# Varying a nanobody against a bacterial GYD domain protein

The target was a bacterial GYD domain-containing protein.

Target sequence: MATYVILAKFTDQGIKTVKNTPKRAAQVAEMATGFGCKVTNVYWTLGEYDVVVTLDAPDDQSLCALGMAIGAQGNVHTQTLRAFTKDEIGAIVAKLP

Starting nanobody, numbered sequentially along the chain: QVQLVESGGGLVQAGGSLKVSCAASGRTLSDLYYAWFRQAPGKEREFVSGIFFNGFALYADSVKGRFTISRDNTKNTVSLQMDSLKPEDTAVYYCAALDLSEAESDEYANIFYWGQGTQVTVSS

The two are predicted to dock like this:
């Protein structure tokens, strides 16, 4: 399992029906389980992005498939970050000379 | 509505093989994404494998290389071939389906249809 962060901006469709955004997030979390992914946190944010999601996925293919399924719903545009936990970054740093 | 019926569960020795199958019926079958989940006693239900209409397959790390998902779109079935079985593979295996073409709904979009499950037991 690897950690990812999804940064989302509402599309016009997404913002016009924004009252549904908490229900949509729950539905996305359920859909994610079927792609082997687990949503760990969802935040609605001020600033450039509207929603920030943290999740775990078994690999990039699974995360990419989920991202395309989310985008195809037409409510958000997403950018995805591959993230490293404290323990993961610690293991990487320990290998540096 | 989609109905899912699993079959093929049973008892098998560690290192053995077993195939579970799932038959789908209902009005919208050709666009479905199928997935297998499993739940061991006292554990959360976990993803095992999934397959898109075109055969593109996803696997959990714990089963990759040992399990193979396949589907027959003419028979509306999905199967999971499980090789090199281990005692930790013991679980109730659930077939699930998702209609990605119906992704937009205010209440129940992205809701999986679930089968009743089939028991797989791997003895040491």
């Amino acid at each position: 399992m690897a950690t990812y962060v999804i940064l989302a901006k509402f599309t016009d469709q997404g913002i016009k029906t924004v009252k549904n955004t908490p229900k949509r997030a729950a539905q996305v979390a359920e859909m994610a389980t079927g792609f082997g992914c687990k949503v760990t946190n969802v935040y609605w944010t001020l600033g450039e992005y509207d929603v920030v999601v943290t999740l775990d996925a078994p690999d990039d293919q699974s995360l990419c498939a989920l991202g395309m399924a989310i985008g195809a719903q037409g409510n958000v545009h997403t950018q995805t970050l591959r993230a490293f936990t404290k323990d993961e970054i610690g293991a990487i740093v320990a290998k540096l000379p | 509505q989609v109905q899912l019926v699993e079959s093929g569960g049973g008892l098998v020795q560690a290192g053995g093989s077993l195939k579970v199958s799932c038959a789908a019926s209902g009005r919208t079958l050709s666009d479905l994404y199928y997935a297998w989940f499993r739940q061991a006693p006292g554990k959360e239900r976990e993803f095992v494998s999934g397959i898109f209409f075109n055969g593109f397959a996803l696997y959990a790390d714990s089963v990759k290389g040992r399990f193979t998902i396949s589907r027959d779109n003419t028979k509306n079935t999905v199967s999971l071939q499980m090789d090199s079985l281990k005692p930790e593979d013991t679980a109730v295996y659930y077939c699930a389906a998702l209609d990605l073409s119906e992704a937009e709904s205010d209440e129940y979009a992205n809701i999986f249809y679930w089968g009743q499950g089939t028991q797989v037991t791997v003895s040491s």

All structures and binding effects described here were computed, not measured.

## 1. F52D, E107I and Y108F

The nanobody substitutions F52D, E107I and Y108F were together predicted to destabilize the complex severely. In the starting design, the first template, F52 of CDR2 lay against target F35 and A65, while CDR3 positions 107 and 108 had no lasting contact. The mutant could not be placed reliably on the target. Putting a charged aspartate against that nonpolar patch was the likeliest cause, although the other substitutions may have contributed.

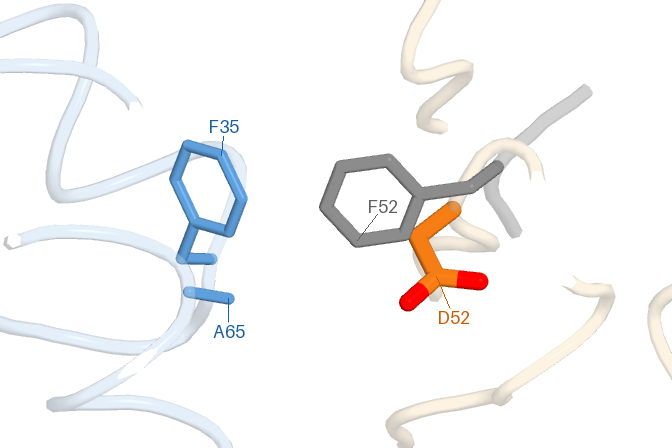
F52D beside target F35 and A65, with the old side chain in gray, the new one in orange and target residues in blue. Throughout, dashed lines are the polar contacts of just the one model drawn; the description keeps to bonds found in a majority of the models.

## 2. L58Y

L58Y, also in CDR2, gave a large predicted loss. The leucine had nestled against target F35, Q61 and S62, and with tyrosine the binding mode became uncertain. The site may have depended on leucine's compact, branched shape, which a long, flat ring cannot reproduce.

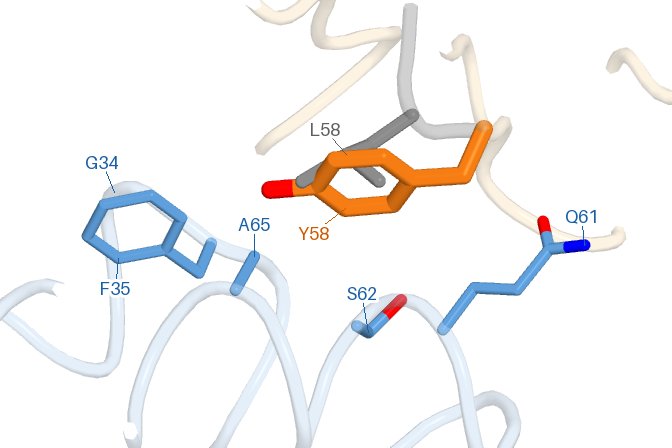
L58Y with target G34, F35, Q61, S62 and A65.

## 3. F112I

With F112I in CDR3, the modelled interface deteriorated. The phenylalanine had covered E30, M31 and G34 on a target helix, whereas isoleucine reached only E30. Nanobody L100 picked up a contact with target M31, but that apparently did not replace the broad coverage of the ring.

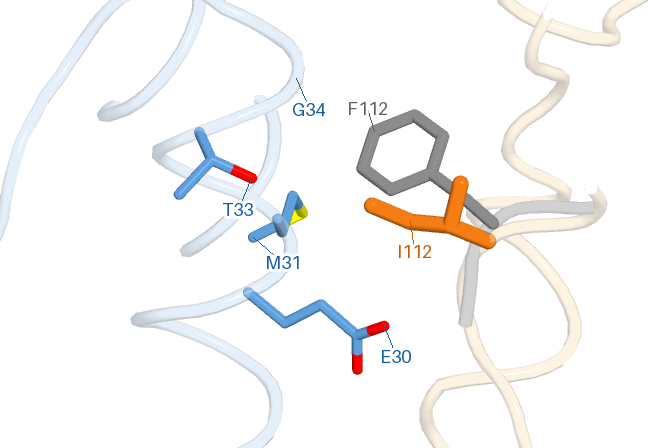
F112I with target E30, M31, T33 and G34.

## 4. E107K and A109L

The CDR3 pair E107K and A109L ranked better and became the new template. Neither glutamate nor lysine at 107 held a steady contact. At 109, alanine had only grazed target Q27, while the larger leucine rested on target A26.

The neighbors shifted too. Nanobody N110 gave up its packing on target Q27 and M31 and its hydrogen bond to Q73, and nanobody I111 settled onto target Q27, E30 and M31. Bringing a hydrophobic side chain onto this helix face plausibly helped, though neither substitution could be credited alone.

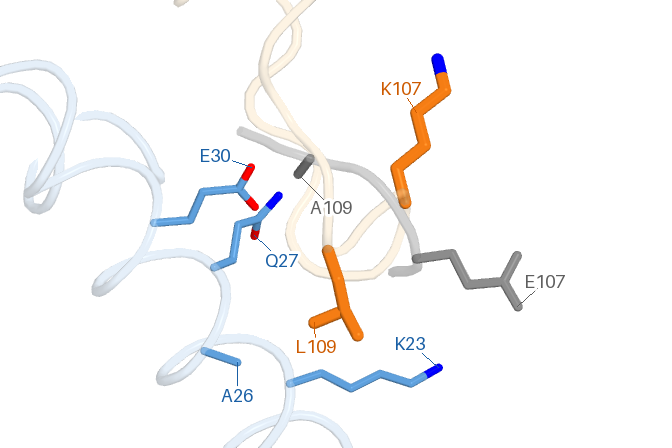
A109L and E107K with target K23, A26, Q27 and E30, the old binder laid onto the new pose.

## 5. Y33V

Y33V in CDR1 was predicted to destabilize the complex sharply. The tyrosine had packed against target G34 and F35 and hydrogen-bonded to the G34 backbone. The valine mutant had no trustworthy pose. Glycine leaves the backbone accessible, and a short aliphatic side chain presumably could neither cover it nor supply the hydrogen bond.

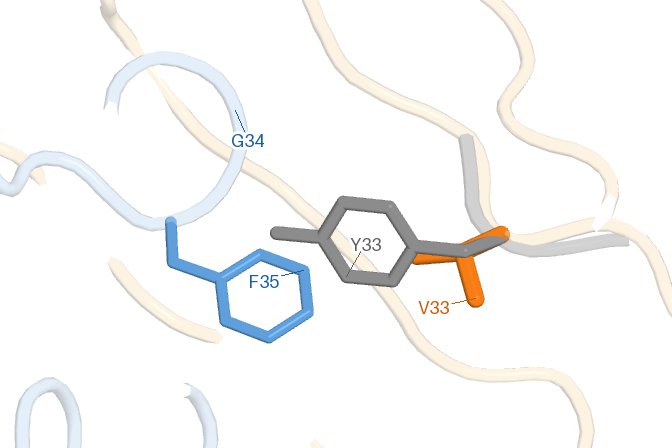
Y33V with target G34 and F35, the mutant laid onto the earlier design's pose.

## 6. S105D

S105D in CDR3 left the ranking essentially unchanged, and the template was kept. Serine had touched and hydrogen-bonded to target R24. Aspartate might seem a natural partner for arginine, but here it made no stable contact. Framework residue D61 of the nanobody gained a contact with target P58, perhaps offsetting the loss.

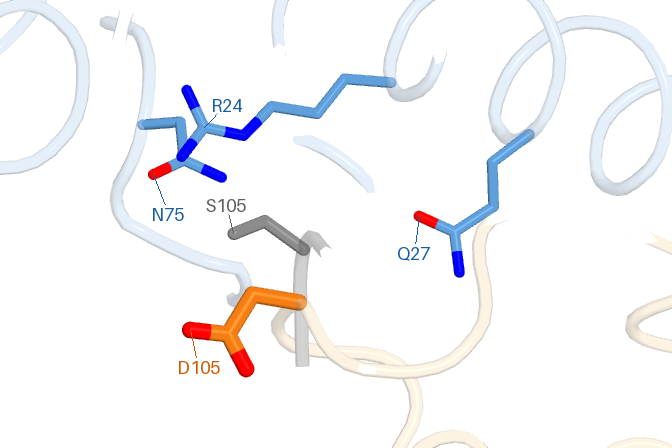
S105D with target R24, Q27 and N75.

## 7. F56T and S105A

Combining F56T with S105A brought a large predicted loss. F56 in CDR2 had leaned on target Q61, and S105 had bonded to target R24. These substitutions removed the ring and the hydroxyl, and no dependable pose remained. Since mutant 6 had lost the R24 contact at no evident cost, F56T was the stronger suspect.

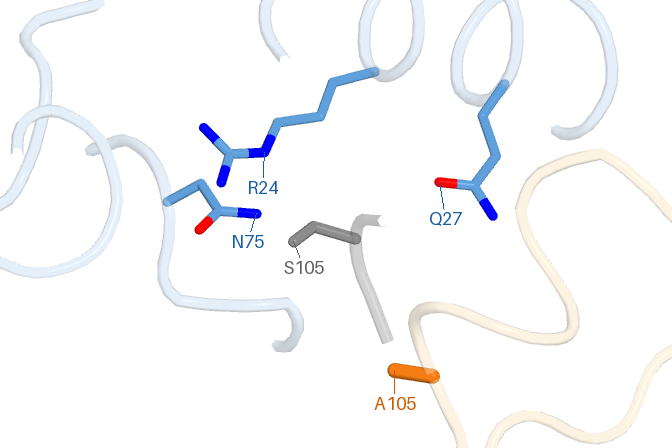
S105A with target R24, Q27 and N75, the mutant laid onto the earlier design's pose.

## 8. Y59W and E104I

The mutant carrying Y59W and E104I ranked far worse. In the template, Y59 of CDR2 only brushed target P58, and E104 of CDR3 had no persistent partner. Even so, the mutant's position on the target was unresolved. The contacts did not explain this result.

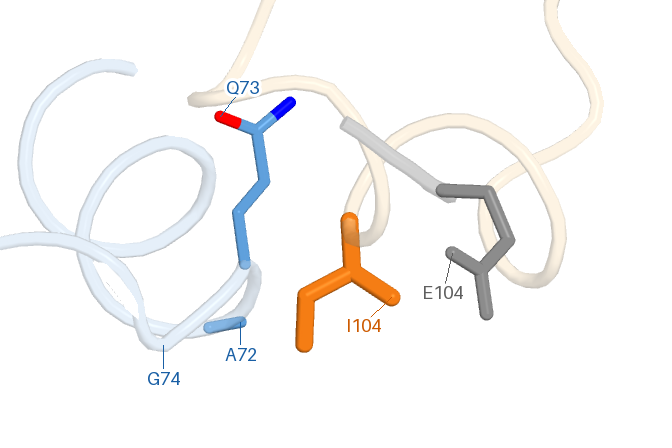
E104I with target A72, Q73 and G74, the mutant laid onto the earlier design's pose.

## 9. F56L, S105D and I111L

Under F56L, S105D and I111L, the modelled interface deteriorated badly. Leucine at 56 scarcely reached target Q61, and aspartate at 105 again let go of target R24. I111 had packed on target Q27, E30 and M31 and made a backbone hydrogen bond to E30, but L111 kept none of this. Nanobody N110 returned to Q27 and M31, suggesting that the loop had slipped back toward its starting arrangement. Either leucine could have been responsible.

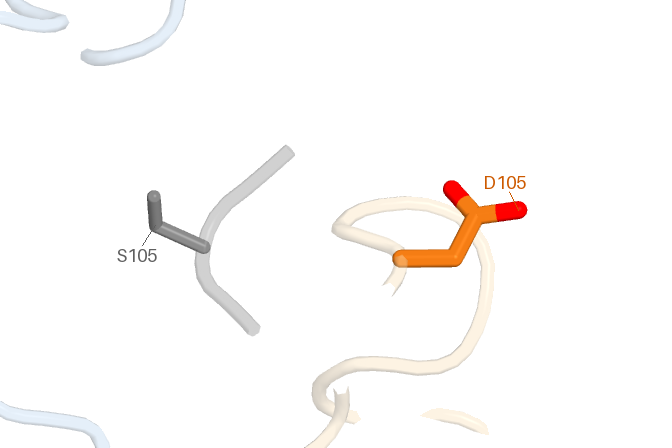
S105D, with the old binder laid onto the new pose and no target residue near enough to draw.

## 10. L58M

L58M was predicted to destabilize the complex greatly. Leucine's contacts with target F35, Q61 and S62 gave way to an uncertain pose. Methionine is hydrophobic and similar in size, but unbranched and more flexible. Together with the tyrosine result, this suggested that the site selected for shape as well as hydrophobicity.

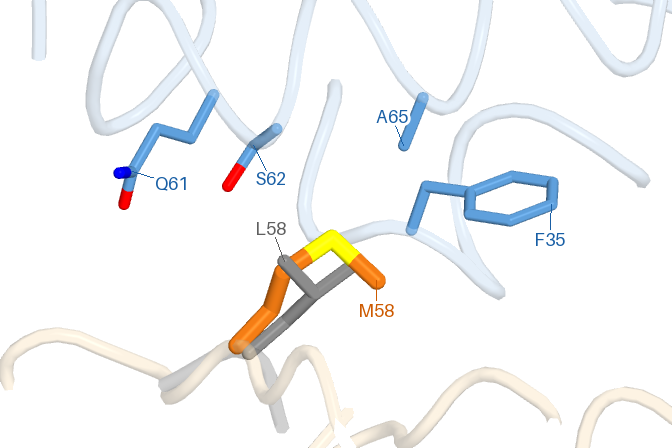
L58M with target F35, Q61, S62 and A65.

## 11. S105D and L109D

S105D with L109D produced no appreciable predicted change, so the template stayed. D105 again lacked the serine's contact with target R24. D109 lost the leucine's packing on target A26 and only skimmed target E30. The A26 contact therefore looked dispensable, hinting that the gain in mutant 4 had come from elsewhere, perhaps the repositioning of nanobody I111.

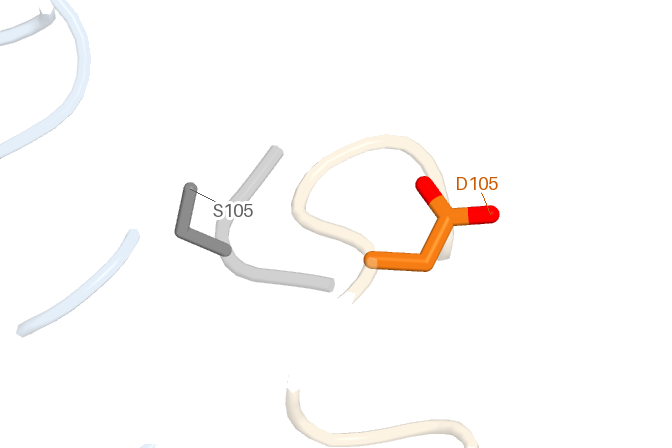
S105D in the old binder's overlay on the new pose, with no target residue close enough to show.

## 12. N110S

N110S in CDR3 yielded a predicted gain and was carried forward. Asparagine had made only glancing contact with target E30, whereas serine hydrogen-bonded to it. A short side chain with a hydroxyl donor probably suited the nearby carboxylate. Elsewhere, nanobody E104 formed a salt bridge with target R24, and nanobody L58 lost its contact with target Q61.

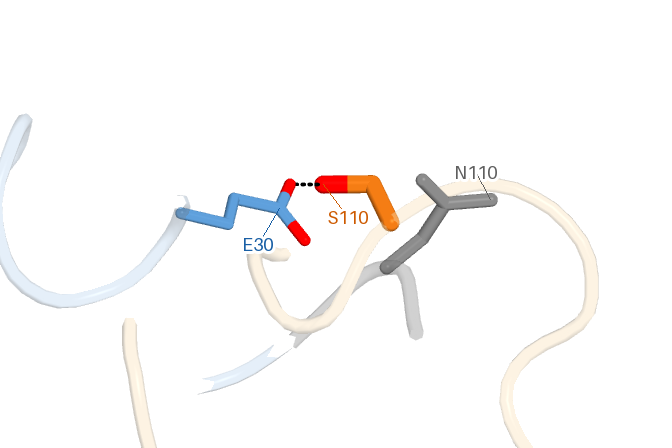
N110S next to target E30.

## 13. Y33I, S110Y and I111W

Together, Y33I, S110Y and I111W ranked much worse. Y33 had held target G34 and F35, S110 had bonded to target E30, and I111 had covered target Q27, E30 and M31. With all three replaced, no convincing pose emerged. Y33I removed the same ring and hydroxyl as Y33V, which may have been enough, and the bulky aromatics could also have crowded the helix.

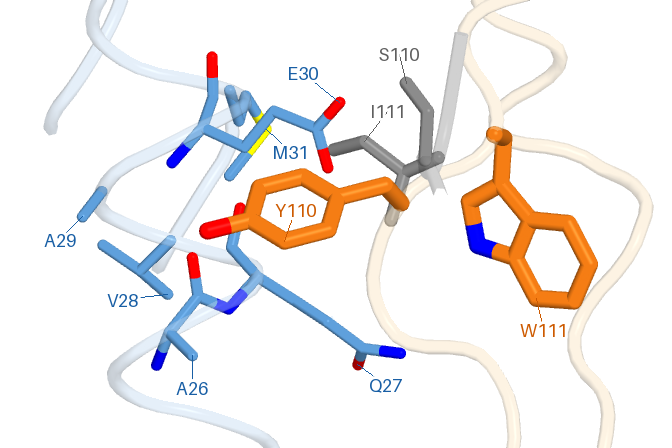
I111W and S110Y with target A26 through M31, the mutant laid onto the earlier design's pose.

## 14. I111L

On its own, I111L caused a large predicted loss. Leucine still touched target Q27 and M31, but lost both the packing on E30 and the backbone hydrogen bond to it. Nanobody L100 left target F35, and the backbone of nanobody S105 released target Q27. New contacts from nanobody L98 to target F35 and from nanobody Y108 to target K23 did not compensate. In this template, moving the side chain's branch point seemed to unsettle much of CDR3.

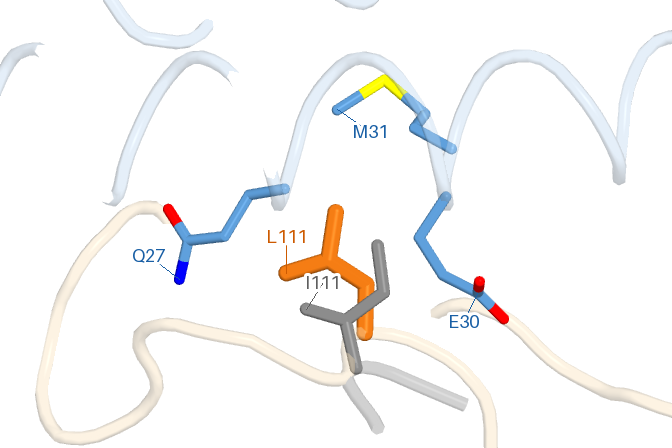
I111L with target Q27, E30 and M31.

## 15. S105D

Applied to the template that now carried S110, S105D ranked worse. The S105 backbone had hydrogen-bonded to target K23 and Q27, while D105 merely grazed Q27. The salt bridge from nanobody E104 to target R24 also disappeared. A substitution that had been neutral now had more to disturb, possibly through repulsion between the adjacent acids.

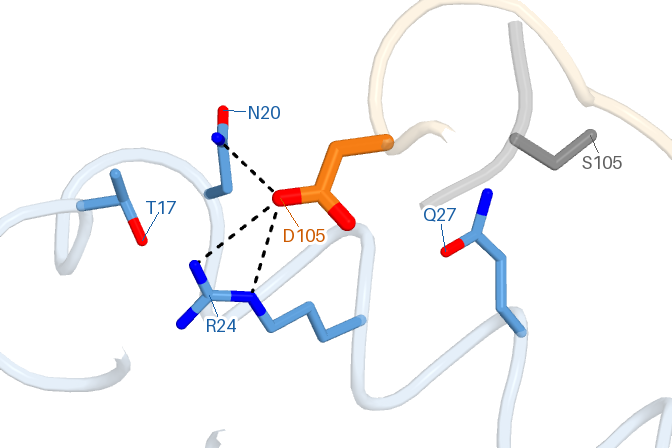
S105D with target T17, N20, R24 and Q27.

## 16. E104F, S105D and I111L

The combination of E104F, S105D and I111L was predicted to stabilize the complex, and it became the template. E104 had hydrogen-bonded to target N20 and paired with target R24. Phenylalanine instead packed against target Q27, M31 and Q73, with backbone hydrogen bonds to both glutamines. D105 took over the R24 salt bridge and kept a backbone bond to target K23, though not to Q27.

This time L111 preserved all of isoleucine's contacts, including the backbone bond to target E30. The backbones of nanobody E102 and K107 also gained hydrogen bonds to target Q73 and K23, respectively.

S105D and I111L had each been unfavorable alone in the same template. The ring at 104 may have anchored the loop in a shape that accommodated both, but E104F was never tested by itself, so the gain belonged to the combination.

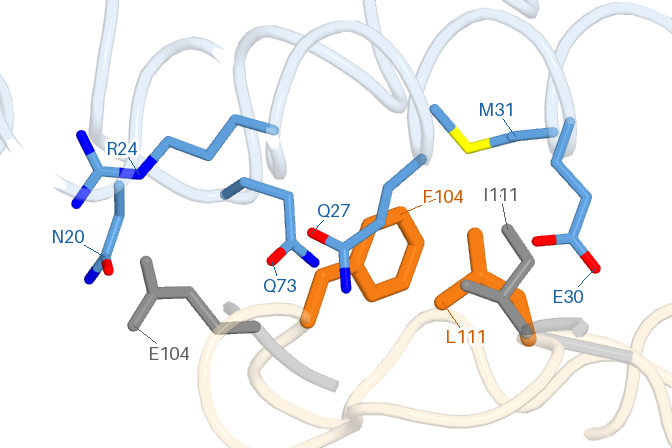
E104F and I111L with target N20, R24, Q27, E30, M31 and Q73.

## 17. L98I, L100S and L111E

The modelled interface deteriorated steeply with L98I, L100S and L111E in CDR3. L98 had rested on target M31, L100 on target F35, and L111 on target Q27, E30 and M31. The mutant had no well-defined pose. Its substitutions made a largely hydrophobic surface more polar and put a negative charge near target E30, both plausible causes that could not be separated.

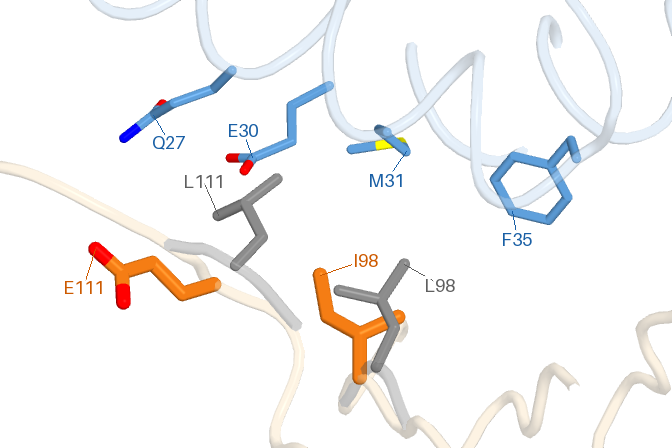
L111E and L98I with target Q27, E30, M31 and F35.

## 18. A35Y, F104L and Y108R

A35Y, F104L and Y108R added up to a large predicted loss. A35 in CDR1 had lightly touched target G34, Y108 had brushed target K23, and F104 had been seated on target Q27, M31 and Q73. The mutant could not be positioned with any certainty. Tyrosine may have been too bulky near G34, leucine a poor replacement for the ring, or arginine repelled by K23.

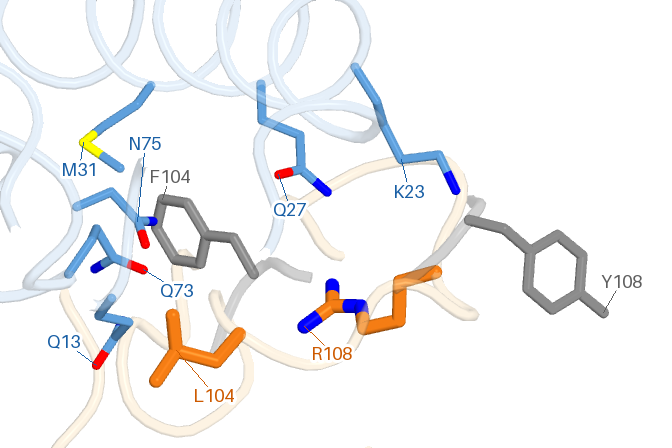
F104L and Y108R with target Q13, K23, Q27, M31, Q73 and N75.

## The final design

Mutant 16 was the best overall, carrying E104F, S105D, E107K, A109L, N110S and I111L, all in CDR3. It ranked far better than the starting nanobody, and its interface was predicted with confidence.

Final sequence: QVQLVESGGGLVQAGGSLKVSCAASGRTLSDLYYAWFRQAPGKEREFVSGIFFNGFALYADSVKGRFTISRDNTKNTVSLQMDSLKPEDTAVYYCAALDLSEAFDDKYLSLFYWGQGTQVTVSS

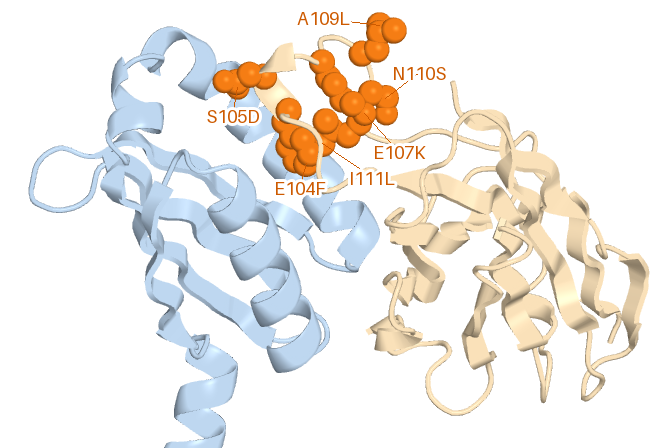
The final complex, with the target in pale blue, the nanobody in pale orange and side chains differing from the start as orange spheres.

## What the predictions favor for this target

The predictions favored a hydrophobic, aromatic-rich surface around target M31, G34 and F35. Nanobody Y33, F37, F47, F52, L58, L98, L100 and F112 supplied it, with F56 alongside on target Q61. Single substitutions gave the clearest support for tyrosine at 33, leucine at 58 and phenylalanine at 112. The case for rings at 52 and 56 rested on combined mutants.

Along target K23 to M31, the preferred CDR3 had a small hydrogen-bond donor at 110 for target E30, an aliphatic side chain at 111, and phenylalanine at 104 beside an aspartate at 105 that paired with target R24. Leucine at 111 and aspartate at 105 were favored only together with F104. Backbone hydrogen bonds to target K23, Q27, E30 and Q73 accompanied this packing, and at the other edge nanobody K64 kept a salt bridge to target D59.

The predictions argued against shrinking the contacting aromatics, reshaping L58 or placing polar and charged side chains in the hydrophobic center. They also cautioned against assuming that a conservative CDR3 substitution is harmless, since its modelled effect depended on the rest of the loop.